# A nanobody against a bacterial DUF4358 domain

A tyrosine on a short helix is the landmark of this site on a bacterial DUF4358 domain-containing protein. Around it lie a phenylalanine, the N-terminal tail, a loop and a second, more polar helix. The binder was a nanobody of 113 residues. All structures and outcomes here are model predictions, and experiments might show otherwise.

Target sequence: MVLPDEFISNYYGVDVSTLDEYVFSMSETAVSAETIAILKSKDSGSTDALAASLQTVIDQKRSEMENYLPDQFQIVDKSSVHVEGNYVYLVISEHADSISQIILDGIR

Starting nanobody: QVQLQESGGGLVQAGGSLRLSCAASGNLAELGIMGWYRQAPGKEREFVAAIGATGFPGYADSVKGRFTISRDNAKNTVYLQMNSLKPEDTAVYYCASGPGTYWGQGTQVTVSS

Computed backbone of the complex, before any changes:
Amino acid sequence: MVLPDEFISNYYGVDVSTLDEYVFSMSETAVSAETIAILKSKDSGSTDALAASLQTVIDQKRSEMENYLPDQFQIVDKSSVHVEGNYVYLVISEHADSISQIILDGIR
Amino acid sequence: QVQLQESGGGLVQAGGSLRLSCAASGNLAELGIMGWYRQAPGKEREFVAAIGATGFPGYADSVKGRFTISRDNAKNTVYLQMNSLKPEDTAVYYCASGPGTYWGQGTQVTVSS
Repeated sequence: MVLPDEFISNYYGVDVSTLDEYVFSMSETAVSAETIAILKSKDSGSTDALAASLQTVIDQKRSEMENYLPDQFQIVDKSSVHVEGNYVYLVISEHADSISQIILDGIR
Repeated sequence: QVQLQESGGGLVQAGGSLRLSCAASGNLAELGIMGWYRQAPGKEREFVAAIGATGFPGYADSVKGRFTISRDNAKNTVYLQMNSLKPEDTAVYYCASGPGTYWGQGTQVTVSS
């Protein structure tokens, strides 16, 4: 499900006003760590802050899954935040490598 | 399917306090992030607070420092402690799962000046 702007800004601290384009989607259920966030910053000065905000998504998912859902924890543990130009993105999925490549190809 | 039921609303004077409860049918831990939203007459529904499965909270700027969200997974209940209430906090308050997948029916909070 796609997250609303106020949720993204107030819960995850991603200031959507600094973004040209974005999608932030995650599973509807707490038993799945699946997350796709792709943030296009208006300027490159914001990418460090955006990366820090997406890192908190990883940290929260790790804490939620660690001793409860070992398969999901492994997926989260392999995840990292990526910065490419003005794009900052995160993919938490068992298919993360192929999804990330699709994102990179789309950025160009 | 999950049902959410809010309680604890009412009439209170400005500066007062109320505690809202949200009882969930089913396993609250499986719902993940839980939240509170509110809708004042003639306005759009707005985010108030959310809390992650392990208790990490987030708040709208208008309520930071006055409202506290908490959860008790063993009791399948989410709470919103509202302190230092203002007339502009008057609204129907809704409990929701995640960013709004399931909604309660709402509880009225009225803050008189």

Numbering is sequential along each chain, without an antibody scheme. Each trial made two substitutions in the template, the best nanobody up to that point.

## The aromatic patch and the N-terminal tail

Trial 1 combined I33T in CDR1 with G98D in CDR3. Ile33 rested against the target's Phe7 and Tyr11, and Gly98 grazed that Phe7. The prediction was a far worse binder, with no reliable placement on the target. Polar groups may have been costly to bury against aromatic rings.

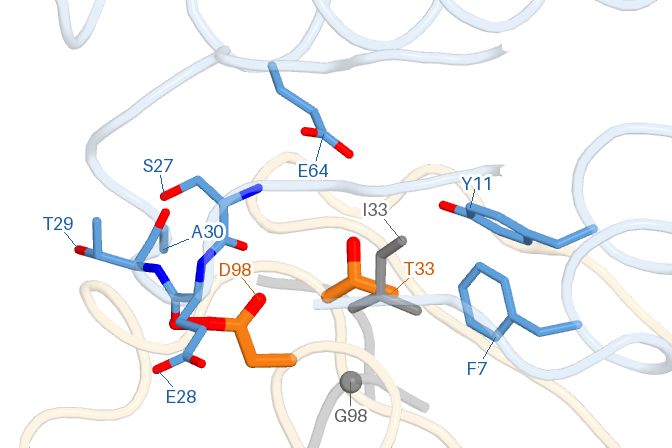
I33T and G98D near target Phe7, Tyr11 and Glu28, with old side chains gray, new ones orange and target residues blue. Each close-up shows one of several predicted models, with close polar atoms joined by dashes; a bond that most other predictions lack is treated as absent in the text.

Trial 2 made I51L in CDR2 and P99D in CDR3. Ile51 brushed the target's Tyr11, while Pro99 lay against its Met1, Leu3 and Pro4. The variant was predicted to grip much less firmly, and its pose was uncertain. A carboxylate was plausibly a poor match for that greasy tail.

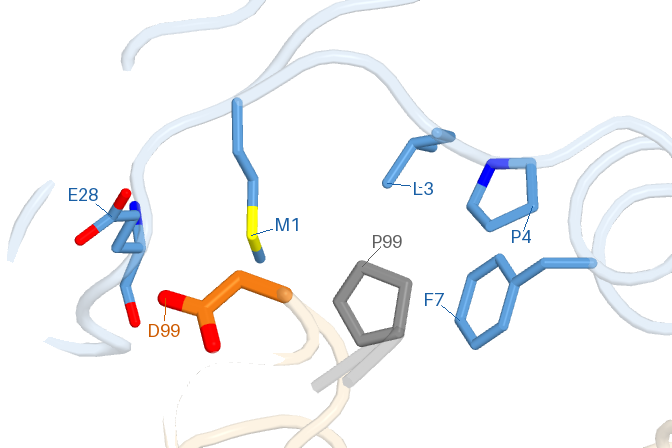
P99D, laid onto the template's pose, near target Met1, Leu3 and Pro4.

Trial 3 paired G32T with I51A, at residues that lightly touched the target's Ala30 and Tyr11, respectively. The computed complex was greatly destabilized, leaving no trustworthy geometry. Threonine may have needed room that glycine did not.

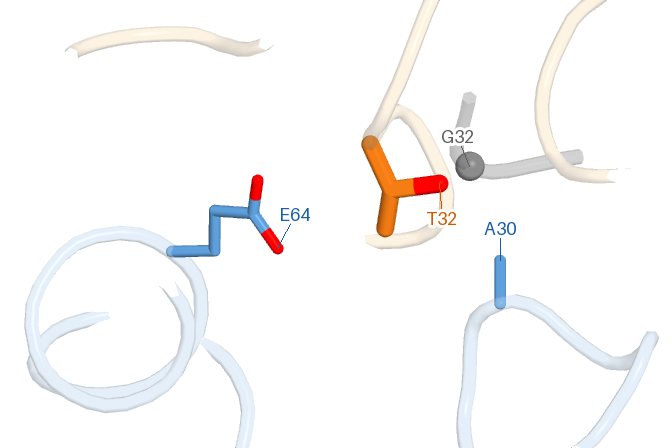
G32T with target Ala30 and Glu64.

Trial 4 introduced A29T and P99Y. Ala29 just reached the target's Ala30, and Pro99 covered the tail. By the model's reckoning, this was about as good a binder as the template. Thr29 remained peripheral, while Tyr99 kept the target's Met1 and Leu3 and exchanged Pro4 for Phe7 and Met26. The ring apparently traded one nonpolar contact surface for another.

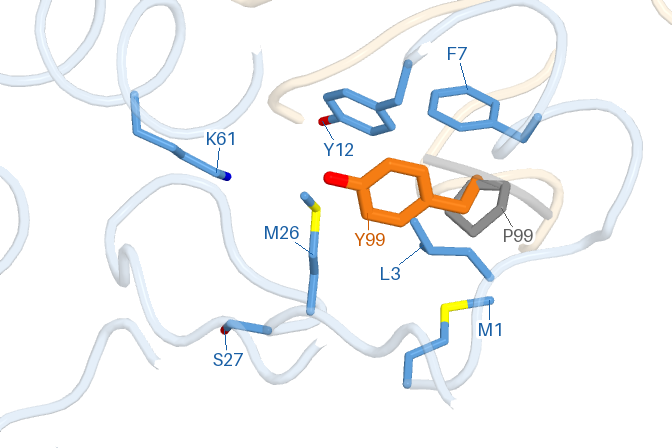
P99Y among target Met1, Leu3, Phe7 and Met26.

Trial 5 tried A53V and P99N. Ala53 leaned on the target's Glu64, and Pro99 on Met1, Leu3 and Pro4. The complex was expected to form less readily, and no pose was convincing. Like aspartate, asparagine may have been too polar for the tail.

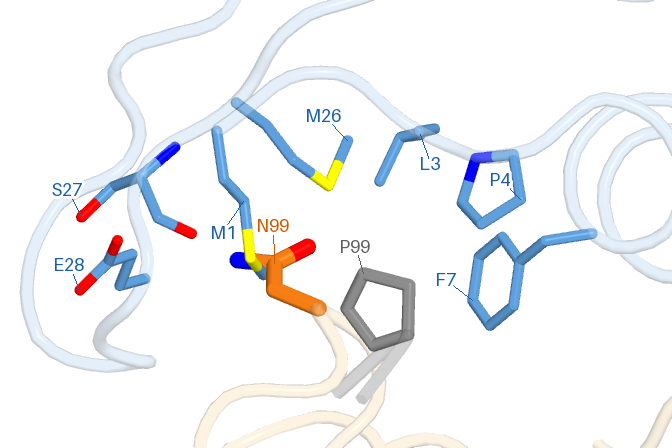
P99N, laid onto the template's pose, near target Met1, Leu3 and Pro4.

## CDR2 and the two helices

Trial 6 combined A53S and P57Y, at residues that met the target's Glu64 and skimmed its Tyr11, respectively. The variant performed far worse in the prediction and could not be placed with confidence. Removing the proline may have loosened CDR2, though the contacts offered no explanation.

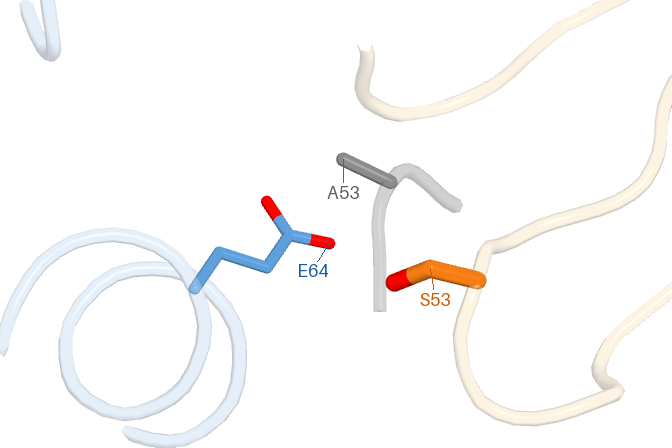
A53S beside target Glu64.

Trial 7 made F56R and T101G. Phe56 lay against the target's Tyr11 and Gln60, with a backbone hydrogen bond to the tyrosine, while Thr101 grazed the target's Met1 and Glu28. The model indicated a worse binder with an unsettled pose. Flexible, charged arginine was probably a poor stand-in for a flat ring.

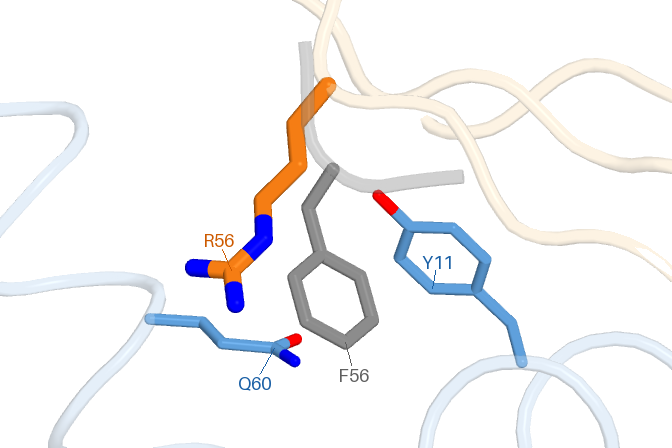
F56R with target Tyr11 and Gln60.

Trial 8 paired I33L with T101G, changing a contact with the target's Phe7 and Tyr11 and a marginal one with its Met1 and Glu28. The predicted grip was less firm, and no dependable pose emerged. Leucine is as hydrophobic as isoleucine, so its shape or a more flexible CDR3 may have been responsible.

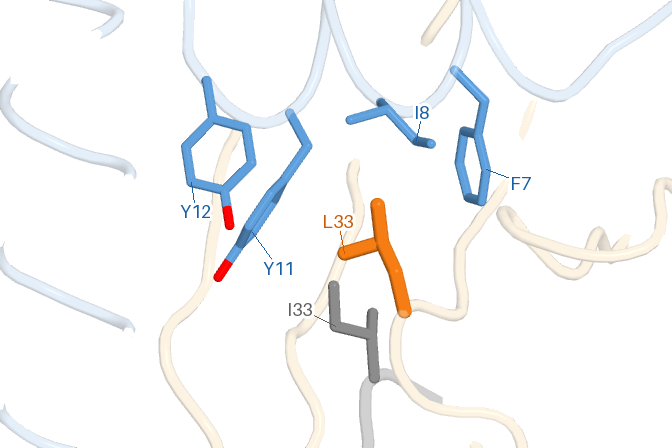
I33L with target Phe7, Ile8, Tyr11 and Tyr12.

Trial 9 introduced G32S and G52L. Gly32 brushed the target's Ala30, and the backbone of Gly52 hydrogen-bonded to its Tyr11. The modelled complex was severely destabilized and its arrangement uncertain. Where the backbone approached so closely, there may have been little space for side chains.

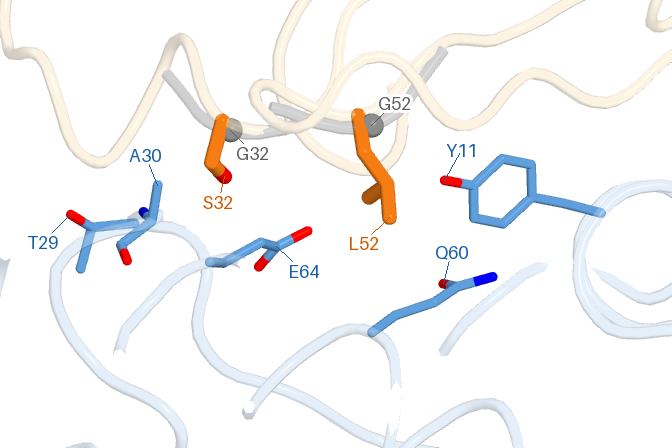
G32S and G52L, laid onto the template's pose, near target Tyr11, Ala30 and Glu64.

Trial 10 tried F56V and Y59E. Phe56 spanned the target's Tyr11 and Gln60, and Tyr59 only just met its Asn10. The model reckoned this a weaker binder and gave it no firm placement. Valine presumably covered less than the ring had, and the added charge may not have suited an already acidic site.

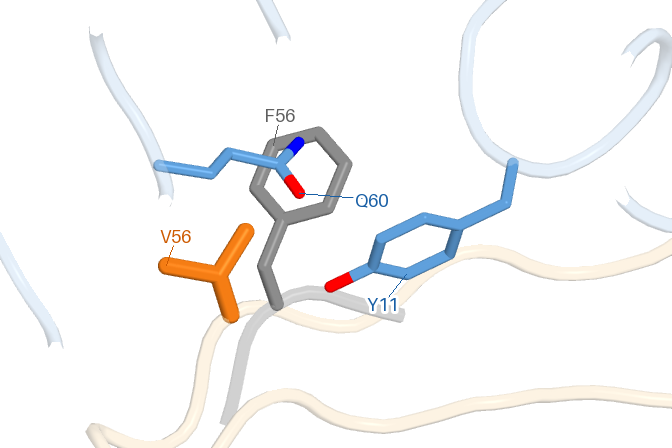
F56V with target Tyr11 and Gln60.

Trial 11 combined I33L and F56P, at two residues in contact with the target's Tyr11. The complex was predicted to form far less readily, with no credible pose. Proline removed the ring and constrained the backbone, possibly disturbing the hydrogen bond to that tyrosine.

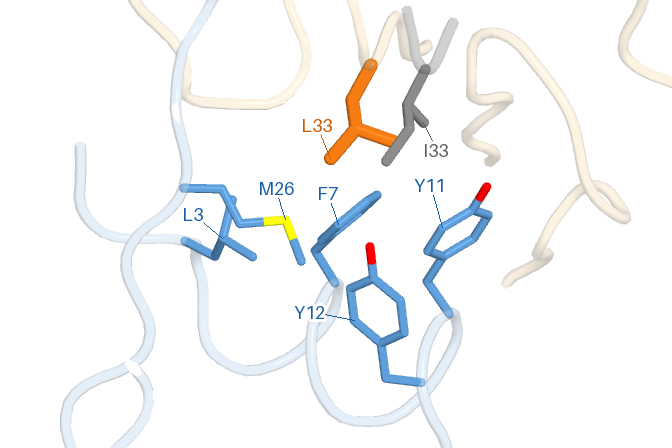
I33L among target Leu3, Phe7, Tyr11 and Met26.

Trial 12 made G52N and T101G. Gly52 supplied a backbone hydrogen bond to the target's Tyr11, and Thr101 skirted its Met1 and Glu28. In the calculation the variant did far worse than the template, and its position was unresolved. Crowding at 52 was again plausible, although every trial containing T101G had lost ground.

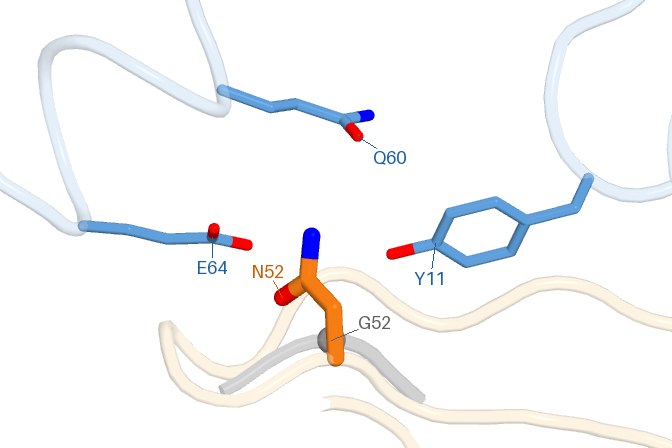
G52N, laid onto the template's pose, near target Tyr11, Gln60 and Glu64.

## From the aromatic patch to the Glu28 loop

Trial 13 paired I33F with A53I. Ile33 sat against the target's Phe7 and Tyr11, and Ala53 against its Glu64. The prediction was a better binder, which became the template. The pose shifted: Phe33 added the target's Leu3, Ile53 grazed its Ala30, and the nanobody's Phe56 reached the target's Thr56. Meanwhile framework Phe47 left the target's Glu6 and Phe7, and Gly52 lost its hydrogen bond. The larger ring may have filled the hydrophobic patch better, though neither substitution was tested alone.

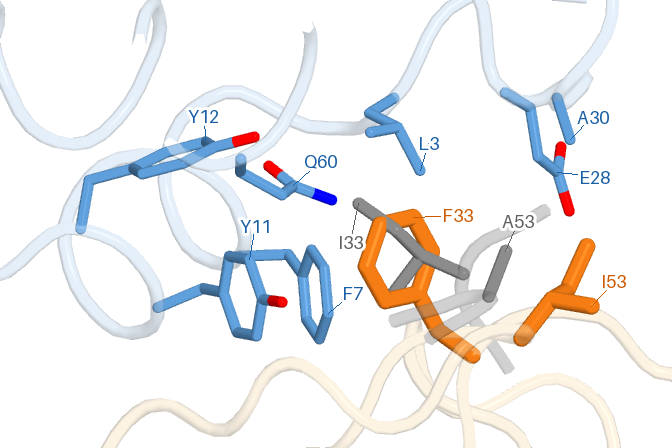
I33F and A53I with target Leu3, Phe7, Tyr11 and Ala30.

Trial 14 introduced L31F and P99A. Leu31 had no lasting contact, and Pro99 now rested only on the target's Pro4. The variant was predicted to grip more firmly, and both substitutions were carried forward. Phe31 brushed the target's Met1 and Glu28, while Ala99 lay against that methionine and hydrogen-bonded to Glu28 through its backbone. Gly32 gained a backbone-to-backbone bond with the same glutamate, and Phe33 and Ile53 settled against the target's Gln60 and Ala30, respectively. Replacing proline freed a backbone NH, which may have helped, though the aspartate and asparagine trials suggested this was not enough by itself.

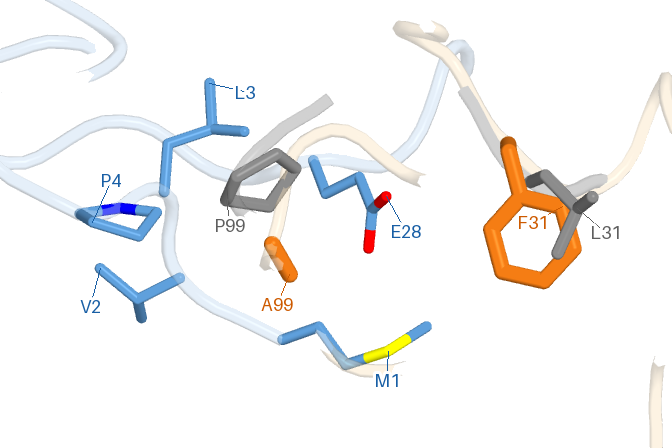
P99A and L31F near target Met1, Pro4 and Glu28, with the previous binder laid onto the new pose.

Trial 15 tried F31S and I51T. Phe31 lightly touched the target's Met1 and Glu28, and Ile51 its Tyr11. The computed complex was strongly destabilized. Ser31 grazed the target's Ala30 instead, and Thr51 still skimmed Tyr11. Phe47 and Ala99 picked up the target's Glu6 and Phe7, respectively, but Phe33 lost its hold on Leu3 and Gln60, and Phe56 left the target's Thr56. The replaced residues may have been supporting the loops that presented these rings.

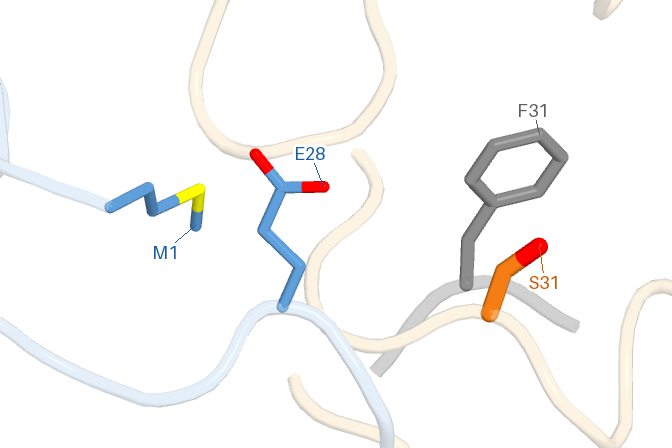
F31S with target Met1 and Glu28.

Trial 16 combined I51A and S97T, at residues on the fringes of the target's Tyr11 and Glu28, respectively. The model judged this a stronger binder, and it became the template. Both contacts stayed marginal, but Phe47 now lay against the target's Phe7 and Tyr11, and the Ile53 backbone hydrogen-bonded to its Glu64. The benefit was probably indirect. I51A had also appeared in trial 3, so that loss may have reflected G32T or the earlier template.

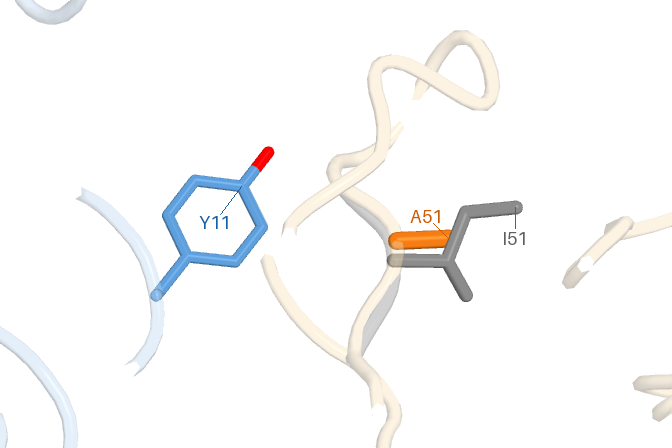
I51A beside target Tyr11.

## The rim and centre of the site

Trial 17 made F31L and F56I. Phe31 grazed the target's Glu28, while Phe56 covered its Thr56, Asp59 and Gln60 and kept the backbone bond to Tyr11. The complex was expected to form much less readily, and its pose became unreliable. As with the other replacements at 56, a broad ring seemed hard to replace, though reverting position 31 may have contributed.

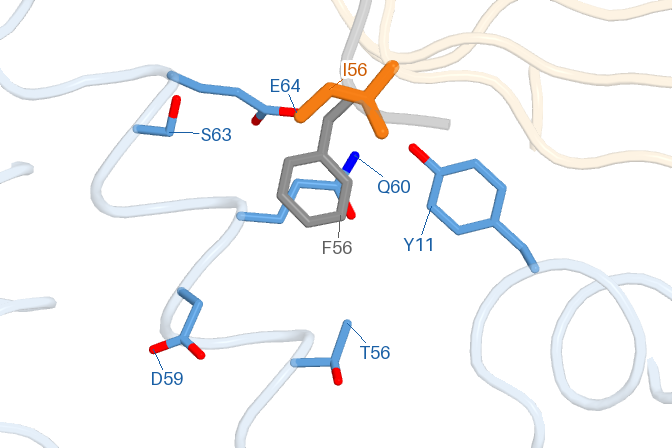
F56I with target Tyr11, Thr56, Asp59 and Gln60.

Trial 18 paired F33I with G52S. Phe33 touched the target's Leu3, Phe7, Tyr11, Met26 and Gln60, and Gly52 had by then regained its bond to Tyr11. The variant performed far worse in the prediction. Ile33 reached only the target's Phe7 and Tyr11. Ser52 hydrogen-bonded to the target's Glu64, but the backbone bonds from Gly52 and Ile53 were lost. The new bond apparently could not repay those losses and the reduced packing.

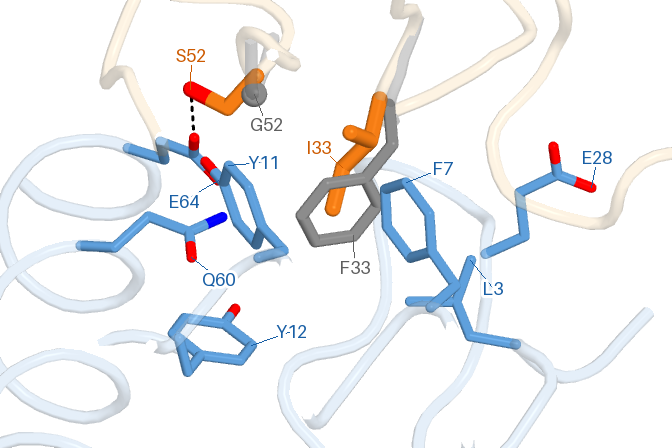
F33I and G52S with target Leu3, Phe7, Tyr11, Gln60 and Glu64.

## The assembled interface

The best design came from trial 16 and carried L31F, I33F, I51A, A53I, S97T and P99A. It was predicted to bind far better than the starting nanobody, with a confidently modelled interface.

Final nanobody: QVQLQESGGGLVQAGGSLRLSCAASGNLAEFGFMGWYRQAPGKEREFVAAAGITGFPGYADSVKGRFTISRDNAKNTVYLQMNSLKPEDTAVYYCATGAGTYWGQGTQVTVSS

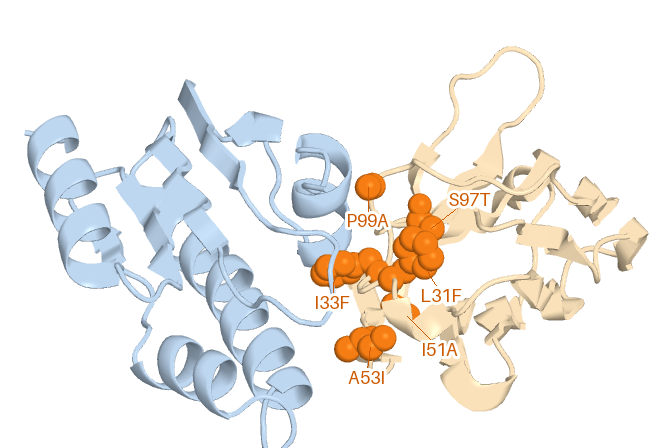
The final complex, with the target pale blue, the binder pale orange and side chains that differ from the start as orange spheres.

Because substitutions came in pairs, individual preferences remained inferences. The predictions favored a hydrophobic cover for the target's Phe7 and Tyr11, supplied by the nanobody's Phe33, Phe47 and Ala50, with Phe56 lying along the second helix. Nearby, the nanobody's Ile53 and Thr54 rested against the target's Glu64. Backbone groups supplied the hydrogen bonds: Gly52 and Phe56 to the target's Tyr11, Ile53 to its Glu64, and Gly32, Gly98 and Ala99 to its Glu28.

On the binder, the predictions thus favored aromatic rings at 33 and 56, and probably at 31, glycine at 32 and 52, and a small nonpolar residue at 99, where tyrosine had also been tolerated. They argued against side chains at those close backbone approaches, against giving up the rings, and against aspartate or asparagine facing the target's hydrophobic tail.